# Designing a minibinder around the serine of a carrier domain

A serine in a Gly-Gly-His-Ser-Leu motif is the most distinctive residue of this target, a carrier domain-containing protein from Streptomyces sp. YIM 121038. In carrier domains, such a serine typically holds the phosphopantetheine arm.

Target sequence: MQGSATNEKEASTVSAADVEQSALKWLRAELDDQEISGSDNFLDIGGHSLTFSKLNVFLGDSFGISLDMKTTYDGTLAAALLAAQPITTEPTSK

Starting binder, 89 residues: MSEEEIENLFYLVMKDFKYYFKKGKIYKYYKRFAKAVDRSDEELQELGYQLAYILSQIIDLYEEGASEEELIDELEPKLKSLLRAVLSA

A model of the two together, with the target as the first chain:
């Protein structure tokens, strides 16, 4: 119900709340910890650089965004997700 | 992985350990690290298992009563040695 209603109402935009909910769902499954919330720190939930790399692949695929390492490690998950940058320019070596 | 990404990984392992040691959660940290390695692709898995082995050795010293300073003094050179080997490959 929740996702369907949101999609019908705001089909043309993806909100910060949608990004956060998707990232939290991914982290809860990855770390097998249903208590993870946006107020948690990445390190506190058992996150580390391997988790960070995998999460960024997921966020890139799902939303075209990438997390900053320092922001993610030093603050809350919610803050890090709000600070995430669009993948607008990949390093071009062509 | 780029050389910078690998160096950042090792830097963050040290930061992770210090954080969880001060929180009294190094066993929980190790268990979650090992689980994340198990769920990684083959390339990351190989490196992750080596890091997990180093962490298990540090946990053994912790159980023997080593202080935080002693644990860091053991962990840092083990990480640097592995990093050097990985970057040379």
């Amino acid at each position: 119900m929740q996702g369907s209603a949101t999609n019908e109402k705001e089909a043309s935009t993806v909100s910060a709340a949608d990004v956060e909910q998707s990232a939290l769902k991914w982290l809860r499954a990855e770390l097998d910890d249903q208590e993870i919330s946006g107020s948690d720190n990445f390190l506190d939930i058992g996150g580390h650089s391997l988790t960070f790399s995998k999460l960024n692949v997921f966020l890139g695929d799902s939303f075209g965004i990438s997390l900053d390492m320092k922001t993610t490690y030093d603050g809350t998950l919610a803050a890090a997700l709000l600070a995430a940058q669009p993948i607008t320019t990949e390093p071009t070596s062509k | 992985m780029s050389e910078e990404e690998i160096e950042n990984l090792f830097y963050l392992v040290m930061k992770d350990f210090k954080y969880y040691f001060k929180k009294g959660k190094i066993y929980k940290y190790y268990k979650r690290f090992a689980k994340a390695v198990d769920r990684s692709d083959e390339e990351l898995q190989e490196l992750g298992y080596q890091l997990a082995y180093i962490l298990s050795q540090i946990i053994d010293l912790y159980e023997e009563g080593a202080s935080e300073e002693e644990l860091i003094d053991e962990l840092e050179p083990k990480l640097k040695s592995l990093l050097r080997a990985v970057l040379s490959a």

Every structure here was computed, and each reported effect rests on a model's assessment of the interface, not on measurement. In each round, a script made substitutions in the best binder so far, called the template.

## The binder's first two helices

Round 1 changed Asp16 to Gly in the first helix, Phe33 to Tyr and Arg39 to Tyr in the second, and Ser40 to Asn in the following loop. The starting binder could not be placed reliably on the target, so their contacts were unknown. The variant was predicted to lose affinity. Its placement was also uncertain, leaving the result unexplained.

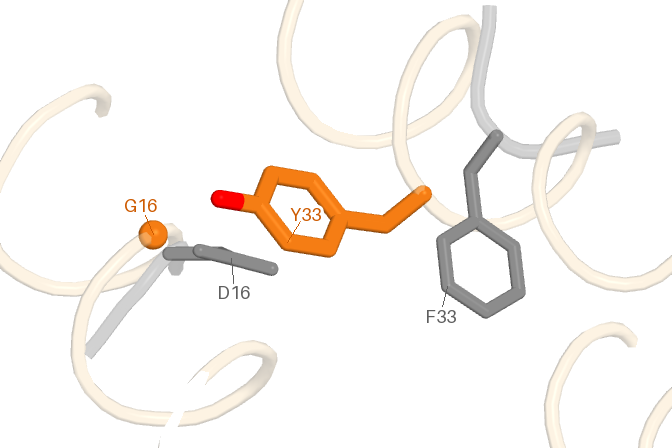
Asp16 to Gly and Phe33 to Tyr, with the old binder laid onto the new pose, old side chains gray and new ones orange; target residues, blue in other close-ups, are too distant to be drawn. In every panel, a dashed line is a polar contact in that particular model; a bond that most other predictions lack is treated as absent in the text.

Round 2 changed Tyr20 to Phe, Arg32 to Glu, Phe33 to Met and Ser40 to Thr, again with no known contacts. The variant showed reduced binding in the prediction. With neither pose dependable, no single substitution could be blamed.

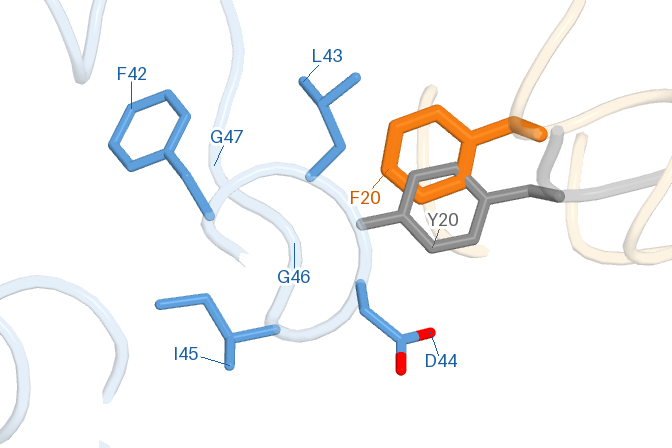
Tyr20 to Phe near target Leu43, Asp44 and Gly47.

Round 3 changed only Arg39 to Thr, still in the unplaced starting binder. Predicted binding was far stronger, and the variant became the template. A credible pose emerged, with Thr39 hydrogen bonding to target Lys54. A short hydroxyl side chain probably suited that lysine better than arginine, whose positive charge would repel it.

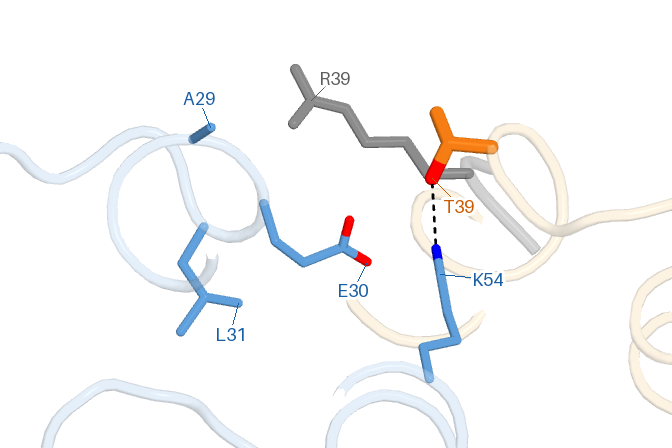
Arg39 to Thr near target Glu30 and Lys54.

Round 4 changed Phe33, which lay against target His48 and Leu50, to Trp. This one was dropped, as it was predicted to bind far worse. The model could no longer place the binder, perhaps because the larger ring did not fit between the two proteins.

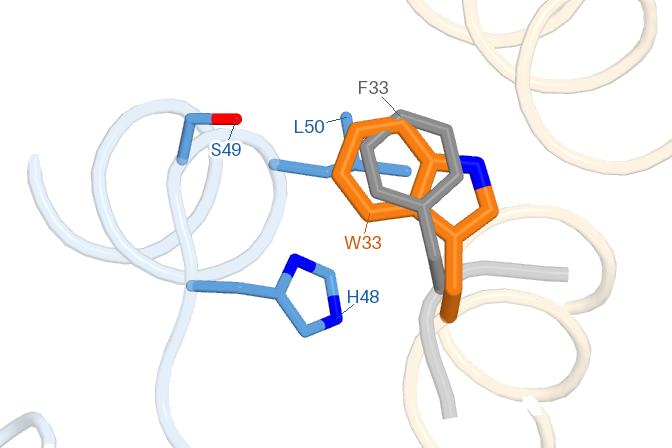
Phe33 to Trp beside target His48, Ser49 and Leu50.

## Around the target's Ser49 and Leu50

Round 5 changed Leu12 to His. From the first helix, the leucine reached target Ser49, Phe52, Met69 and Tyr73. The variant lost much of its predicted affinity. No reliable pose remained, and a polar ring was probably a poor match for this largely nonpolar patch.

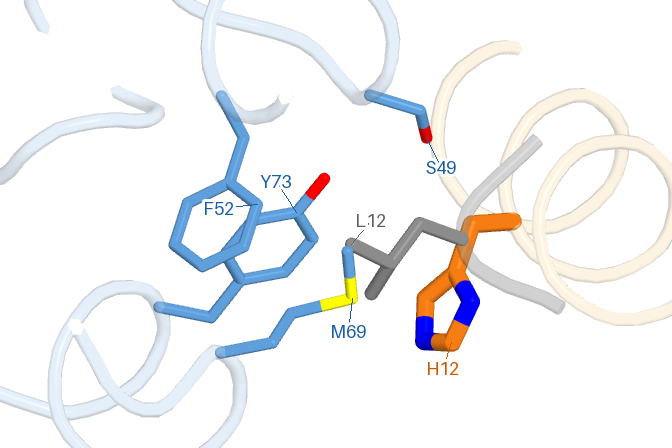
Leu12 to His among target Ser49, Phe52, Met69 and Tyr73.

Round 6 changed Leu9, which rested on target Ser49, to Met. The variant showed greatly improved binding in the model and became the template. Met9 only brushed target Ser49, Leu50 and Ser53. A flexible nonpolar chain may have settled more easily there, though such light contacts hardly explained so large a gain.

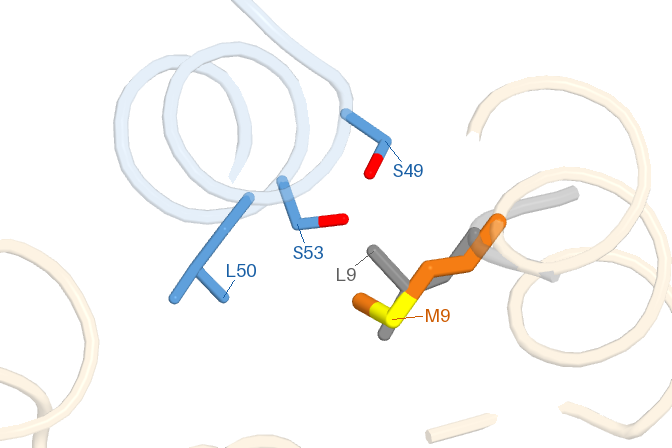
Leu9 to Met near target Ser49, Leu50 and Ser53.

Round 7 changed Leu44, a third-helix residue touching target Leu50, to Ser. Binding was computed to be far weaker than the template's. Ser44 made no lasting contact with the target, suggesting that Leu50 needed the nonpolar cover of the longer side chain.

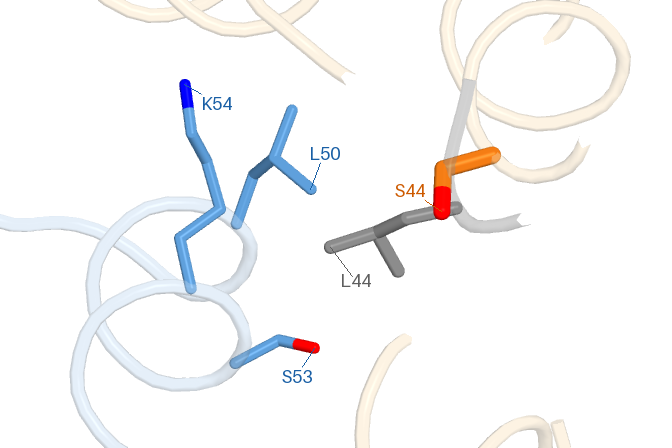
Leu44 to Ser near target Leu50, Ser53 and Lys54.

## The target's His48 loop and the Met69 patch

Round 8 changed Tyr29, whose ring lay on target His48, to Thr. The variant was set aside, with far worse predicted binding. Its pose became uncertain, plausibly because threonine could not replace a broad aromatic face against the histidine.

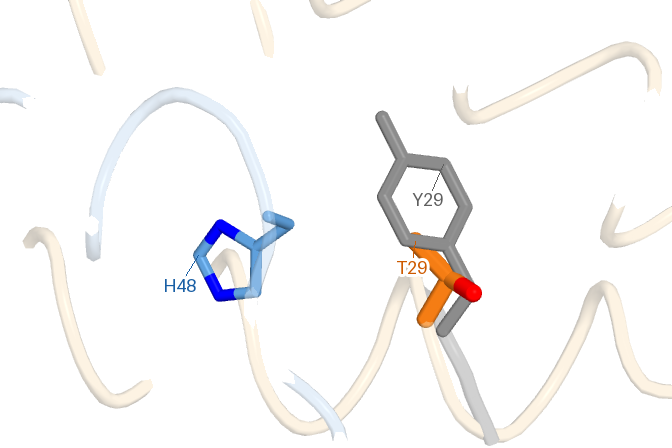
Tyr29 to Thr beside target His48, overlaid on the template's pose.

Round 9 changed Tyr11 to Asp, Leu12 to Met, Val13 to Leu and Ser40 to Asn. Tyr11 had touched target Met69, and Leu12 its four partners. Val13 had grazed target Ser49, and Ser40 target Leu50 and Lys54. Predicted affinity fell sharply. The binder had no dependable placement; disturbing two partners of target Met69 may have contributed, but the substitutions could not be separated.

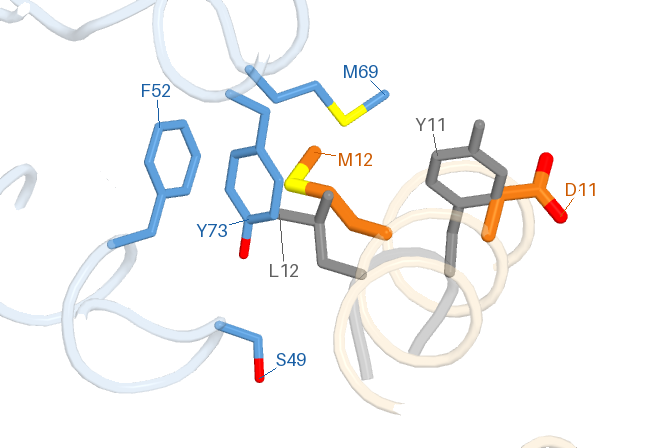
Leu12 to Met and Tyr11 to Asp near target Ser49, Phe52, Met69 and Tyr73, overlaid on the template's pose.

Round 10 changed Arg32, in slight contact with target Gly46 and His48, to Asn. The variant showed much reduced binding in the prediction. Residue 32 gained a backbone hydrogen bond with target His48, so the contacts did not explain the loss. Arginine's length or charge may have mattered.

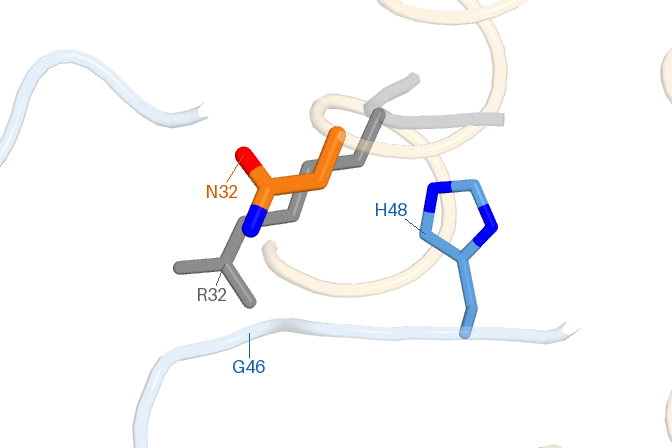
Arg32 to Asn beside target Gly46 and His48.

Round 11 changed Leu12, on target Ser49, Phe52, Met69 and Tyr73, to its isomer Ile. Modelled binding was far weaker than the template's. Ile12 kept three partners but missed target Phe52. Binder Tyr11 lost its packing on target Met69, as did binder Asp16 on target Tyr73, and a new salt bridge from binder Lys23 to target Asp44 did not compensate. The patch seemed to select for shape as well as hydrophobicity.

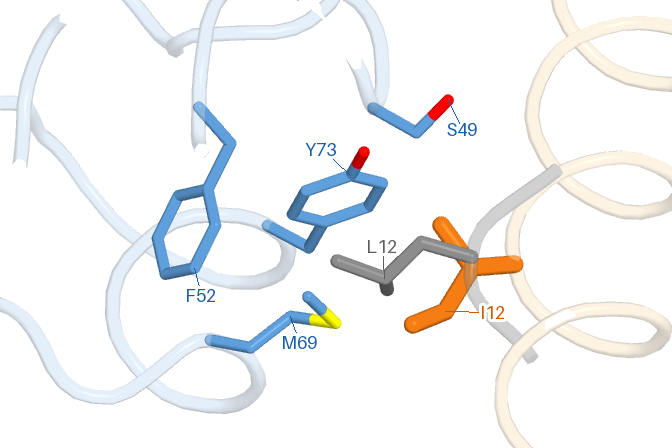
Leu12 to Ile among target Ser49, Phe52, Met69 and Tyr73.

Round 12 changed Val13 to Thr, Lys15 to Gln, Tyr29 to Trp and Leu51 to Ile. Val13 had skimmed target Ser49, Lys15 and Tyr29 had rested on target Tyr73 and His48 respectively, and Leu51 had no consistent target partner. Predicted to bind better, this variant became the template with all four substitutions.

Thr13 hydrogen bonded to target Ser49, and Trp29 maintained the contact with target His48. Gln15 only grazed target Tyr73, binder Asp16 stopped packing on that ring, and Ile51 still had no steady partner. The new hydrogen bond and larger ring were both plausible contributors, but this round isolated neither.

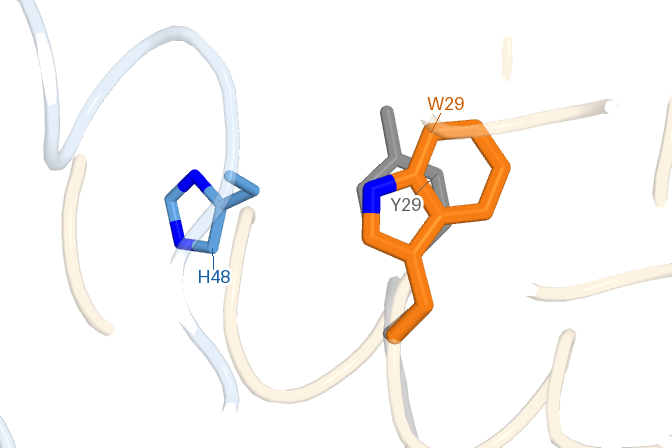
Tyr29 to Trp beside target His48.

Round 13 changed Leu12 to Phe, Asp16 to Ser, Val37 to Phe and Ser40 to Glu. Leu12 had its usual partners, while Asp16 touched target His48 and hydrogen bonded to target Tyr73 and to both the backbone and side chain of target Ser49. Val37 lay on target Leu50, and Ser40 lightly met target Leu50 and Lys54. The variant was predicted to lose a great deal of affinity. No trustworthy pose survived. Crowding by two new rings or loss of the aspartate's hydrogen bonds could each have been responsible.

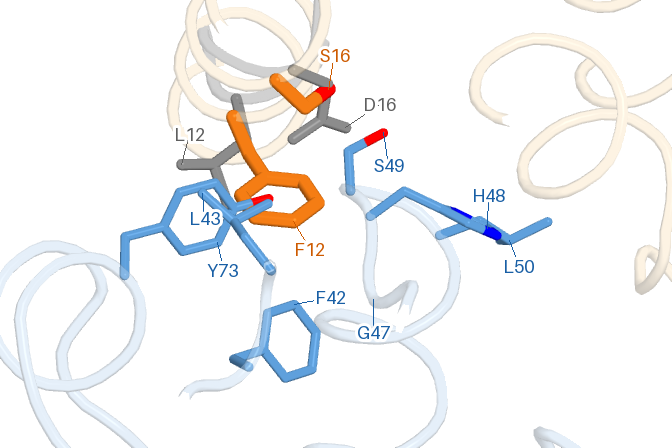
Leu12 to Phe and Asp16 to Ser near target His48, Ser49 and Tyr73, overlaid on the template's pose.

## Polar and nonpolar partners along the serine motif

Round 14 changed Thr13, hydrogen bonded to target Ser49, to Ile. The variant showed far poorer predicted binding. Ile13 made only glancing contact with the serine, and added packing by binder Gln15 on target Tyr73 and binder Asp16 on target Ser49 did not make up for it. The hydroxyl probably helped, although isoleucine's extra bulk may also have hurt, since the smaller valine had been tolerated.

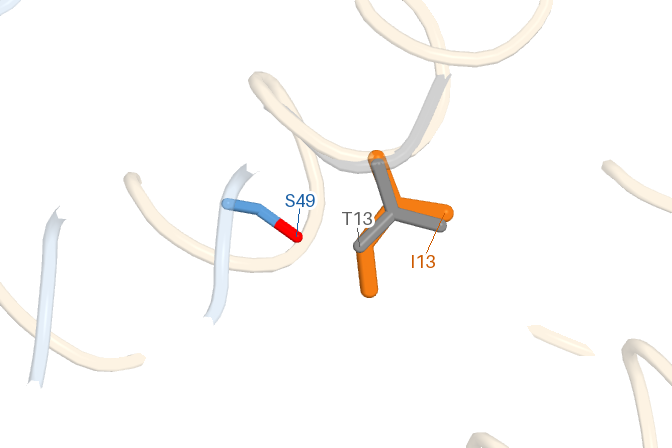
Thr13 to Ile beside target Ser49.

Round 15 changed Asn8 to Thr, Leu12 to Ile, Tyr19 to Gly and Arg32 to Met. Asn8 had touched target Met69, Leu12 its patch, and Arg32 target Gly46. Tyr19 had lain on target Leu43 and hydrogen bonded to target Asp44. Computed binding was far weaker than the template's. The pose was no longer reliable. Ile12 had already been costly alone, and glycine removed a contacting side chain while probably weakening the helix.

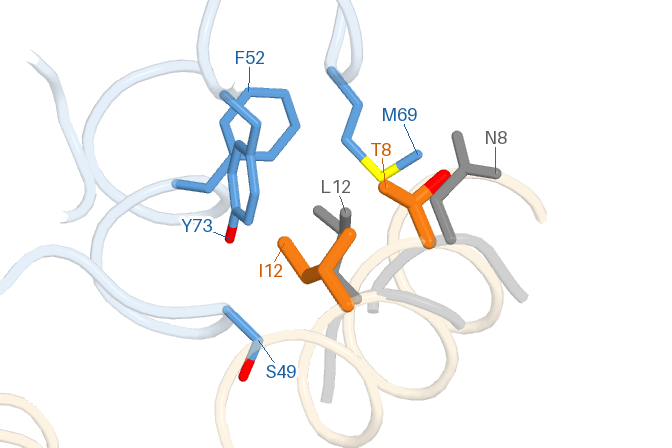
Leu12 to Ile and Asn8 to Thr near target Ser49, Phe52, Met69 and Tyr73.

Round 16 changed Ala36 to Val. The alanine sat against target Leu50 and had a backbone hydrogen bond with target Lys54. The variant was dropped for much worse predicted binding. Val36 touched target His48, Leu50 and Lys54, and binder Gln15 settled onto target Tyr73, but the hydrogen bond disappeared. The branched side chain may have prevented a close approach.

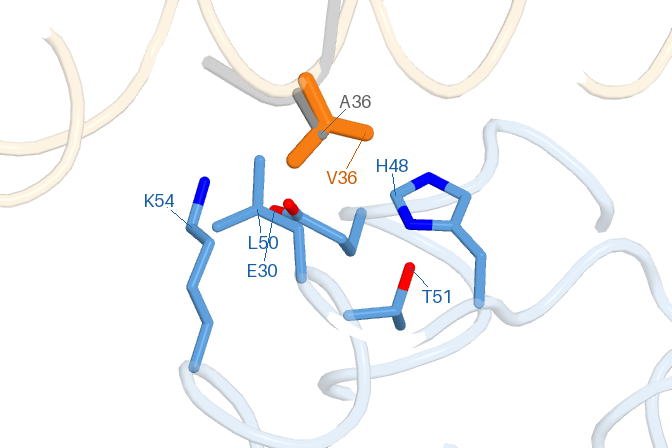
Ala36 to Val near target His48, Leu50 and Lys54.

Round 17 changed Met9, lightly touching target Ser49, Leu50 and Ser53, to Gln. Predicted affinity dropped steeply. Yet Gln9 packed against target Ser49 and hydrogen bonded to its backbone, its side chain and target Ser53. The contacts did not account for the loss, though removing water from a polar amide can cost more than its new bonds return.

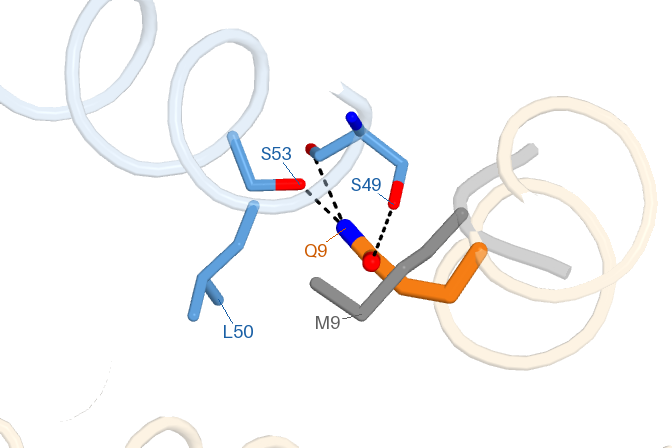
Met9 to Gln near target Ser49, Leu50 and Ser53.

Round 18 changed Trp29, resting on target His48, to Asn. The variant showed greatly reduced binding in the model. Asn29 scarcely reached the histidine, and extra packing by binder Met9 on target Leu50 and binder Asp16 on target Tyr73 did not offset this. As with threonine earlier, a small polar residue seemed unable to replace a ring.

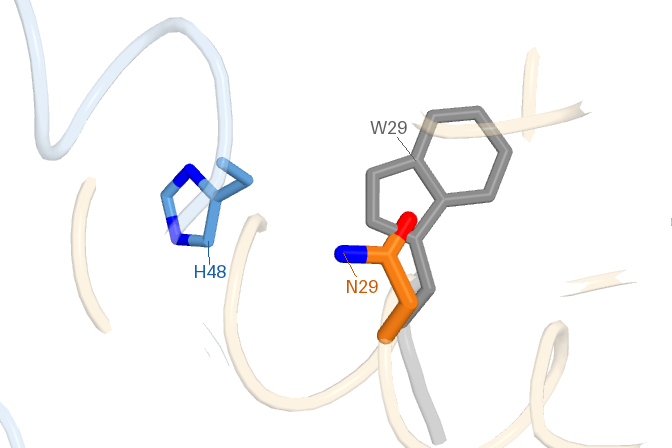
Trp29 to Asn beside target His48.

## The whole interface

The best design was the template from round 12, with a confidently modelled interface and far stronger predicted binding than the start. It carried Leu9 to Met, Val13 to Thr, Lys15 to Gln, Tyr29 to Trp, Arg39 to Thr and Leu51 to Ile.

Final binder: MSEEEIENMFYLTMQDFKYYFKKGKIYKWYKRFAKAVDTSDEELQELGYQIAYILSQIIDLYEEGASEEELIDELEPKLKSLLRAVLSA

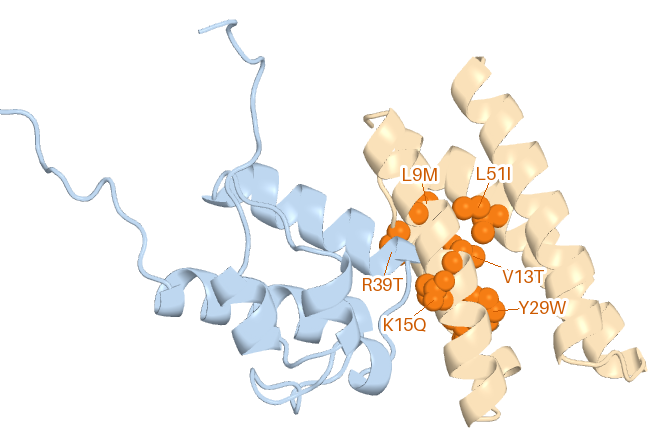
The final complex, with the target pale blue, the binder pale orange and side chains that differ from the start as orange spheres.

On the binder's first helix, the predictions favored leucine at 12 for the target's Phe52, Met69 and Tyr73 patch, threonine at 13 for target Ser49, and methionine at 9. Binder Asp16 hydrogen bonded to target Ser49 and Tyr73, Tyr19 and Tyr20 engaged the target's Leu43 to Gly47 stretch, and Asn8 touched target Met69, though none of these four was tested alone.

Elsewhere on the binder, the predictions favored an aromatic ring at 29 over target His48, arginine at 32 beside target Gly46, and threonine at 39 facing target Lys54. Target Leu50 was best served by a close nonpolar surround of binder Phe33, Ala36, Val37 and Leu44.

The predictions argued against replacing binder Leu12, adding bulk at 33 or 36, putting isoleucine at 13 or arginine at 39, and using small polar residues at 29 or 44. An extra hydrogen bond, as seen at 9 and 32, was not enough to justify a substitution.